The target is a hemerythrin-like domain-containing protein from Sphingomonas.

Target sequence: MLTELRDHHAALTRLLDAHRNLCDATPIDYQALRHVRWQVAHVSRKRLAFLADTIFPFAEAHGHVKAAAGLLALRDDAPIYGQILSAFIARWSMEAVAADTIGYASASLAYRRDVDKRLFAEERHLRLLLTEVEWLSAGVFPLSADRMAAAATAF

Starting nanobody, numbered sequentially along the chain: EVQLVESGGGLVKPGGSLRLSCAASGFTFSNYDMAWFRQAPGKEREFVSAITDDGITFYADSVKGRFTISRDNAKNSLYLQMNSLRAEDTAVYYCAALRSYRRSGPPSRIIVWGQGTLVTVSS

Co-folded model of the target and the binder:
Amino acid sequence: MLTELRDHHAALTRLLDAHRNLCDATPIDYQALRHVRWQVAHVSRKRLAFLADTIFPFAEAHGHVKAAAGLLALRDDAPIYGQILSAFIARWSMEAVAADTIGYASASLAYRRDVDKRLFAEERHLRLLLTEVEWLSAGVFPLSADRMAAAATAF
Amino acid sequence: EVQLVESGGGLVKPGGSLRLSCAASGFTFSNYDMAWFRQAPGKEREFVSAITDDGITFYADSVKGRFTISRDNAKNSLYLQMNSLRAEDTAVYYCAALRSYRRSGPPSRIIVWGQGTLVTVSS
Repeated sequence: MLTELRDHHAALTRLLDAHRNLCDATPIDYQALRHVRWQVAHVSRKRLAFLADTIFPFAEAHGHVKAAAGLLALRDDAPIYGQILSAFIARWSMEAVAADTIGYASASLAYRRDVDKRLFAEERHLRLLLTEVEWLSAGVFPLSADRMAAAATAF
Repeated sequence: EVQLVESGGGLVKPGGSLRLSCAASGFTFSNYDMAWFRQAPGKEREFVSAITDDGITFYADSVKGRFTISRDNAKNSLYLQMNSLRAEDTAVYYCAALRSYRRSGPPSRIIVWGQGTLVTVSS
């Protein structure tokens, strides 16, 4: 769960870094830029699906746990983030990009800042929920049995 | 050798206060989330309080407002300040450590447990 979320974040971050480098190039390689834009959109939709299919159901199943509130708030905002991605793509056709490359670069930096904030929140809140769930479940085994088993295997 | 050693348990009257300590050794303390658990005779071990490696705290509802968890990374020590003690707080208190999910690498699912310290709240 956390490892898979981090893999989604790394894939998106790598593509956004590549996209920024293409926007800063002189001259701009519009074919490479179009390809990276498609890859960013594809990876973003995969991450949003993973959140909806795995992360948010996990938070809902633990809705009684205090640390679940952050993920449930992110779930409530998730339709807005899908709309932001779709609106950004619709506003910025490749023709629109070529007509206003400075405006596109500025808009893409603002988009990147919103994405980075969202990615940070996703990892932080999943990490806190996983931590609290592990502590709450830790009362299943007697301490002396756990201590004796650990000592026996440590040597 | 990884060790957690609790101290500061004892006999106290209802309404009294007690401060528990847990000394950690054999691992990088600042990379670990820390917790207190307790177990009364004939009952399951229950969560009391936790603190993350970066200072975020959690409390069981039964102790919220009366107990305060803290840590001192320079001293490799965890603390539990227990105020307004009640008879139902009587238990063996355990220190526990779990490697933080904030750190890279495989998360340890193995909780490191201390030996426990007895707290008795009685008239």

Every structure and binding outcome here comes from computation, not measurement.

Do A96I and Y101Q together help or hurt? In the binder's CDR3 loop, A96 rests against target W135. Y101 lies against target L2, R127, L130, T131 and E134, hydrogen-bonding to E134 and, through the backbone, to R6.

Prediction: They hurt, so the starting design remains the reference, the best design so far and the parent of the next mutant. This mutant cannot be placed reliably on the target. Crowding of W135 or loss of the tyrosine ring could be responsible.

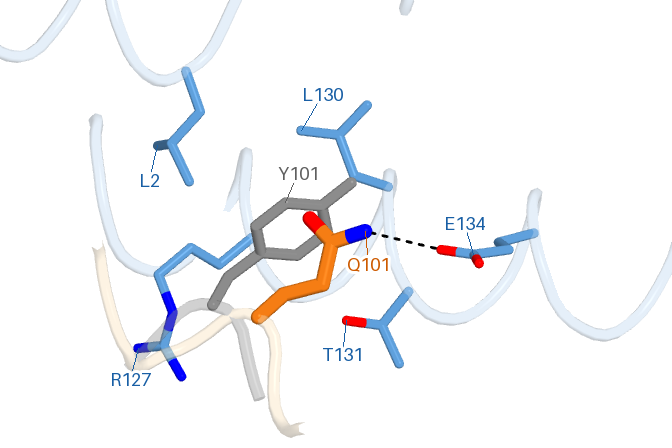
Y101Q near target L2, R127, L130, T131 and E134, with the old side chain gray, the new one orange and target residues blue. Each close-up shows one of several predicted models, with close polar atoms joined by dashes; some don't hold up in repeat predictions, and the text doesn't count them.

Do T52W and A97V make the binder less effective? T52 in CDR2 only grazes target L128, as A97 in CDR3 does target W135.

Prediction: Yes, less effective, and both are discarded. No dependable binding pose emerges. Tryptophan may be too large here, or valine may disturb the base of CDR3.

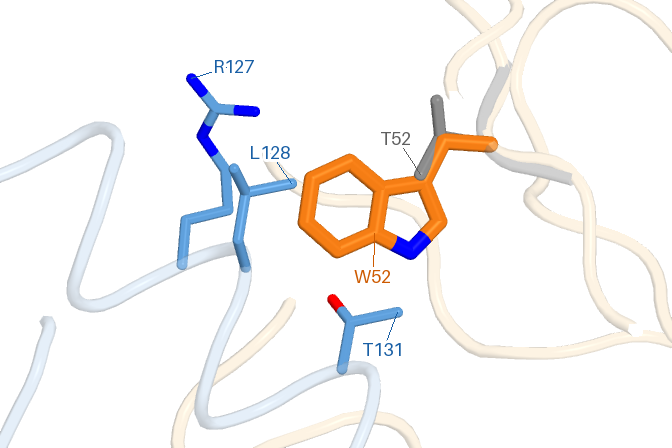
T52W, overlaid on the reference pose, with target R127, L128 and T131.

I need a binder at least as good as the reference. Does the mutant with I56A and R109Y clear that bar? I56 in CDR2 leans on target L128, while R109 in CDR3 just brushes target E134.

Prediction: No, it falls short, and the reference stays. Its placement is uncertain. Trimming a hydrophobic contact and removing a positive charge near a glutamate are both plausible costs.

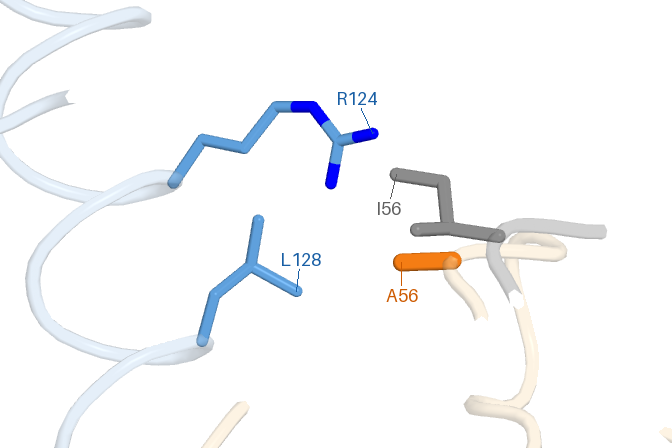
I56A beside target R124 and L128.

Are Y101L and R103Y expected to weaken binding? Binder Y101 covers the target patch of L2, R127, L130, T131 and E134, whereas R103, also in CDR3, has no lasting contact.

Prediction: No, they strengthen it greatly, and this mutant becomes the reference. L101 keeps target L2, R127 and L130 and the backbone hydrogen bond to R6, but gives up T131 and E134. Y103 finds no steady partner, and binder I111 leaves target A138. Leucine may suit the patch's nonpolar part better, but the contacts do not explain so large a gain, and neither substitution can be credited alone.

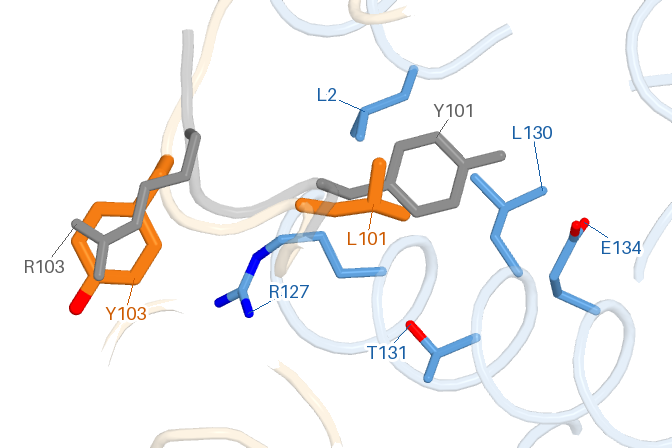
Y101L and R103Y with target L2, R127, L130, T131 and E134.

Does L98R show enhanced predicted affinity over the reference? L98 in CDR3 sits against target E134 and W135.

Prediction: Yes, enhanced, and L98R is carried forward. R98 retains both contacts and adds a salt bridge to E134, while binder D54 gains one to target R127. Arginine probably fits because its long stem can lie along the tryptophan while its charged tip meets the glutamate.

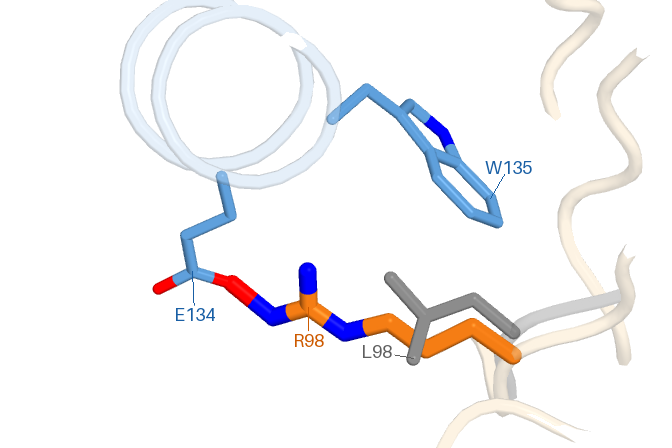
L98R beside target E134 and W135.

Does G105S help or hurt? This CDR3 glycine makes no regular contact with the target.

Prediction: Neither, so the reference keeps glycine. S105 skims target R6, and the bridge from binder D54 to target R127 disappears. The serine seems too peripheral to matter much.

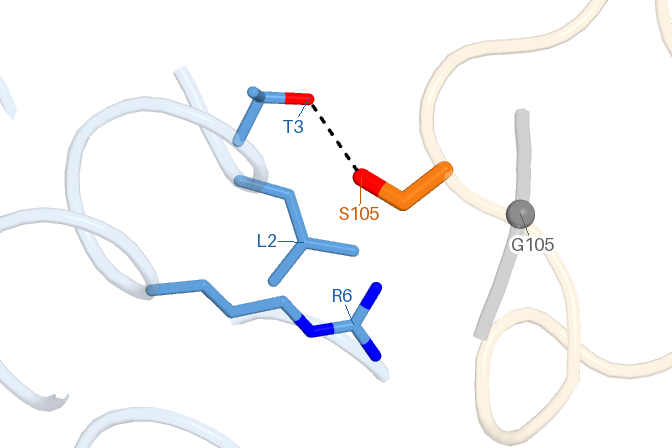
G105S near target L2, T3 and R6, with the reference overlaid on the mutant's pose.

Do R98A and R102S render the binder less effective? R98 bridges to target E134 and touches W135. R102, further along CDR3, presses against target R127 despite their shared positive charge.

Prediction: Yes, less effective, and neither is kept. A98 holds only W135, S102 hydrogen-bonds to R127, and binder R109 picks up a salt bridge to E134. The likely cost is the loss of R98's contact with E134, though this pair alone cannot show that.

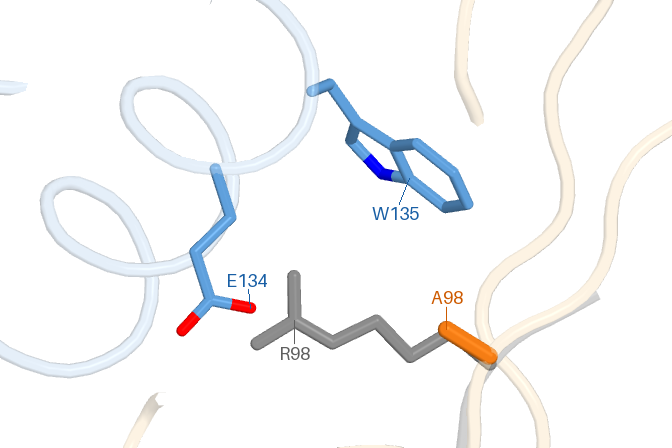
R98A beside target E134 and W135.

Is the mutant with A35F and L101Y at least as good as the reference? A35 in CDR1 touches target W135, and binder L101 meets target L2, R127 and L130, with a backbone hydrogen bond to R6.

Prediction: No, it falls far short and is dropped, with no trustworthy pose. Phenylalanine may take up the room W135 needs, and restoring tyrosine reverses part of an earlier favorable pair.

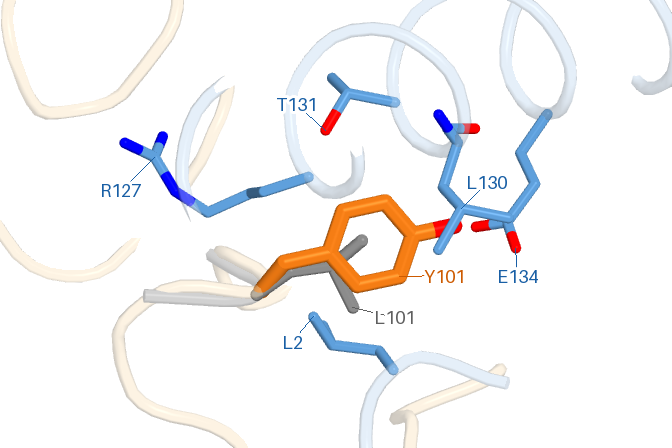
L101Y, overlaid on the reference pose, with target L2, R127, L130, T131 and E134.

Does R102S alone weaken modelled binding? It removes the binder arginine lying against target R127.

Prediction: No, binding looks unaffected, and the reference stands. S102 hydrogen-bonds to R127, binder D33 reaches target W135, and binder R109 bridges to target E134, all without net benefit. This points to R98A as the harmful member of the earlier pair.

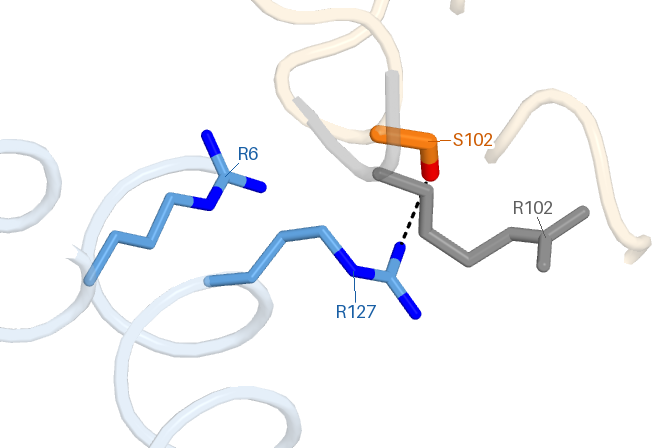
R102S near target R6 and R127.

Does R102N enhance computed affinity? Again the substitution removes the binder's positive charge next to target R127.

Prediction: No, affinity is comparable, and R102 stays. N102 both touches R127 and hydrogen-bonds to it. Since neither neutral replacement helps, the repulsion between the arginines probably costs little.

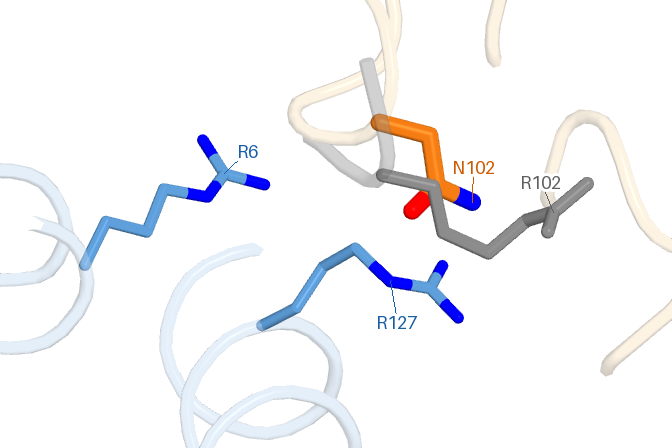
R102N near target R6 and R127.

Do S108N and I110P help or hurt? Neither of these CDR3 residues touches the target consistently.

Prediction: They help, and both enter the reference. N108 still has no steady contact, and P110 only grazes target F155. Binder R109 gains a salt bridge to target E134, while binder D54 loses its bridge to target R127. Proline restricts the backbone, so a better-organized loop is one possible explanation, but the two substitutions are not tested separately.

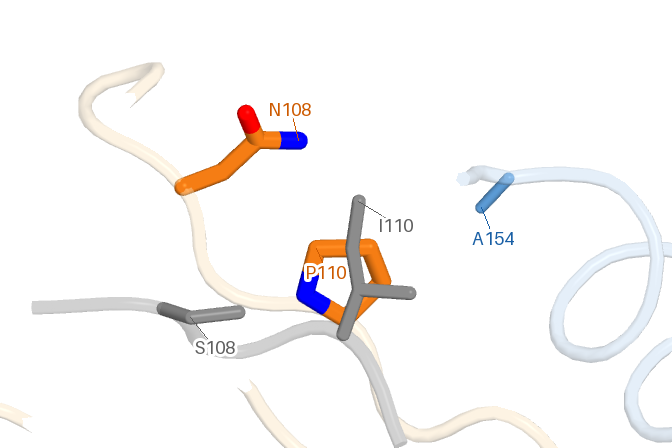
I110P and S108N with target A154.

Does S104T make the binder less effective? S104 in CDR3 has no stable partner on the target.

Prediction: No, it is equally effective, and the reference is unchanged. T104 has no partner either, so its extra methyl group apparently makes little difference.

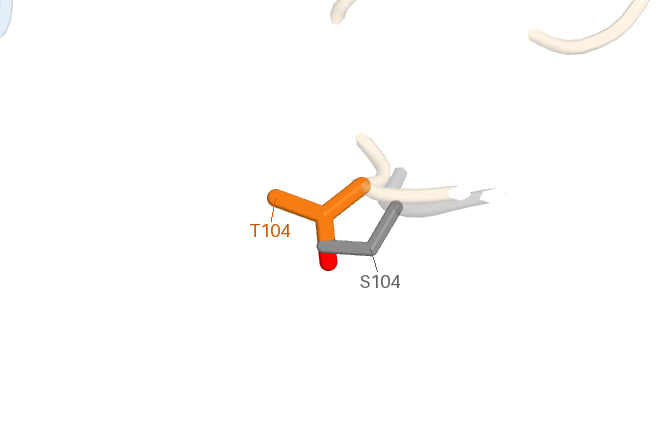
S104T, with no target residue near enough to draw.

I need to match the reference or better it. Does A50V clear that bar? A50 in CDR2 lies against target W135.

Prediction: No, it falls short, so alanine stays. V50 still touches W135, and binder D54 regains its bridge to target R127. No lost contact explains the decline, but branched valine may fit less comfortably against the large tryptophan ring.

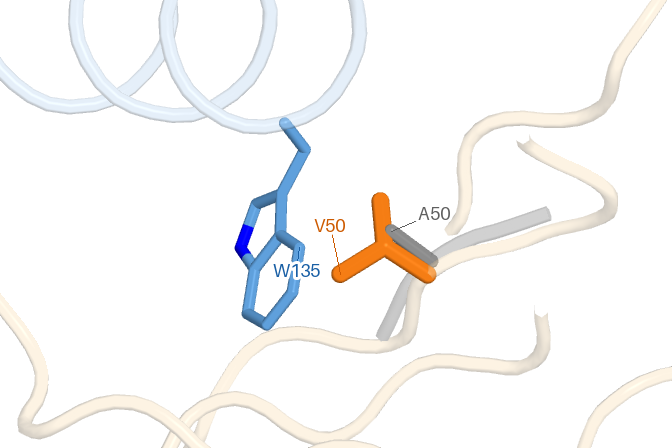
A50V beside target W135.

Do R98A and R102S weaken predicted binding now that the reference carries N108 and P110? Binder R98 pairs with target E134 and rests on W135, and binder R102 still adjoins target R127.

Prediction: Yes, severely, and the pair is rejected. A98 keeps W135 but loses the salt bridge. S102 touches and hydrogen-bonds to R127, binder D54 bridges to that same arginine, and binder P110 meets target A151. These additions apparently cannot make up for R98.

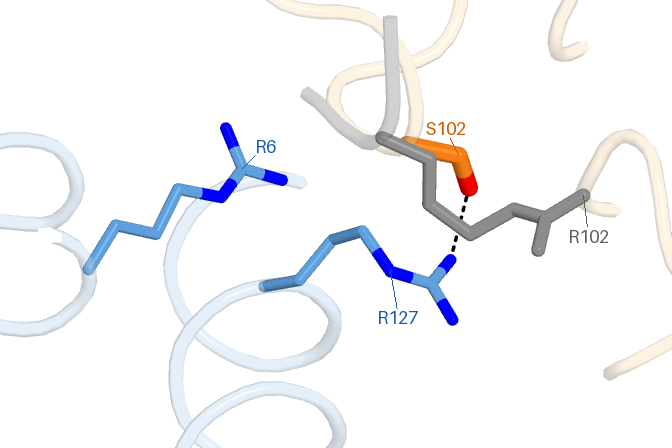
R102S in the double mutant, near target R6 and R127.

Does R98A by itself show enhanced predicted affinity? It shortens the binder side chain that spans target E134 and W135.

Prediction: No, diminished, and R98 stays. Alanine preserves a contact with W135 but cannot bridge to E134, which supports the value of a long, positive side chain here. The loss is smaller than with R102S included, suggesting that the effect of binder position 102 depends on its surroundings.

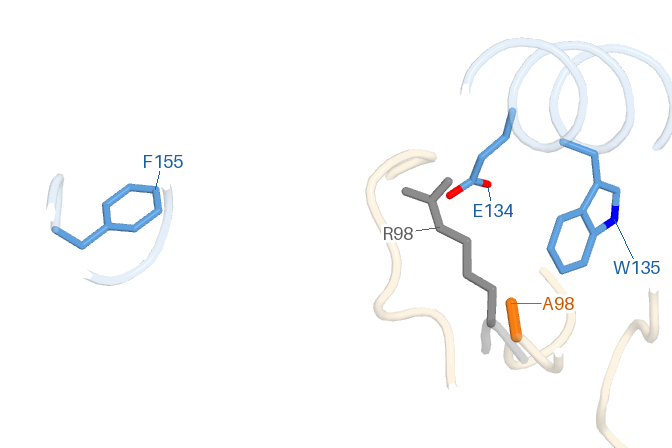
R98A with target E134, W135 and F155.

Does I56F help or hurt? I56 in CDR2 makes a hydrophobic contact with target L128.

Prediction: Neither, and isoleucine is retained. F56 touches the same leucine, so the site seems to accept a larger nonpolar group without rewarding it.

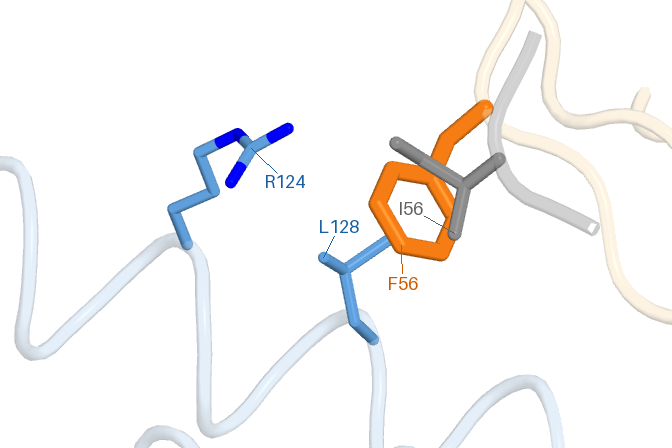
I56F beside target R124 and L128.

Do F58H and R102W leave the binder less effective? F58 in CDR2 lies against target E132, and R102 in CDR3 against target R127.

Prediction: Yes, far less effective, and the reference holds. The mutant has no reliable pose to interpret. Histidine may replace the phenyl surface poorly, or tryptophan may be too bulky where serine and asparagine were tolerated as single substitutions.

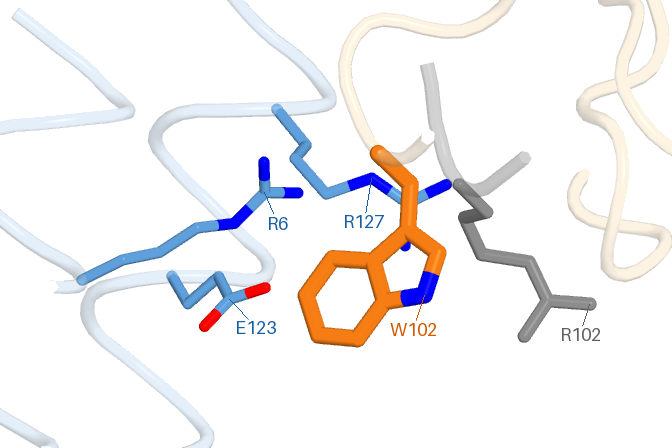
R102W near target R6, E123 and R127.

Which design comes out best overall? It carries L98R, Y101L, R103Y, S108N and I110P, all in CDR3. It is predicted to bind far better than the starting nanobody, with a confidently modelled interface.

Final sequence: EVQLVESGGGLVKPGGSLRLSCAASGFTFSNYDMAWFRQAPGKEREFVSAITDDGITFYADSVKGRFTISRDNAKNSLYLQMNSLRAEDTAVYYCAARRSLRYSGPPNRPIVWGQGTLVTVSS

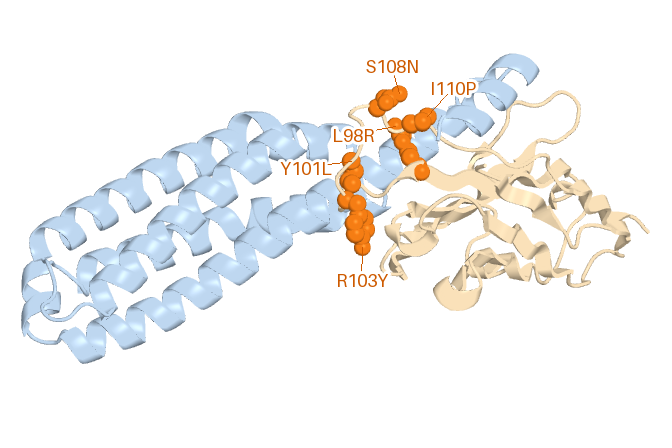
The final complex, with the target pale blue, the binder pale orange and side chains that differ from the start as orange spheres.

What does this target want from a binder? The predictions favor a snug pocket around target W135, formed by binder D33, A35, F37, F47, A50, A96, R98 and I111. Its alanines appear best left small: valine at 50 hurts on its own, and larger residues at 35 and 96 each occur in a losing pair.

They also favor positive charge facing target E134. Binder R98 has the clearest support from single substitutions, and R109 joins it in the final model. Leucine at binder position 101, against target L2, R127 and L130, is favored together with Y103. So is the pair N108 and P110, despite little direct contact.

Elsewhere on the binder, position 56 accepts isoleucine or phenylalanine against target L128, and position 102 tolerates small polar residues when R98 is present. Keeping F58 against target E132 and avoiding tryptophan at 102 is prudent, though their effects are not separated. Above all, the predictions argue against crowding target W135 or removing the binder's R98 salt bridge to target E134.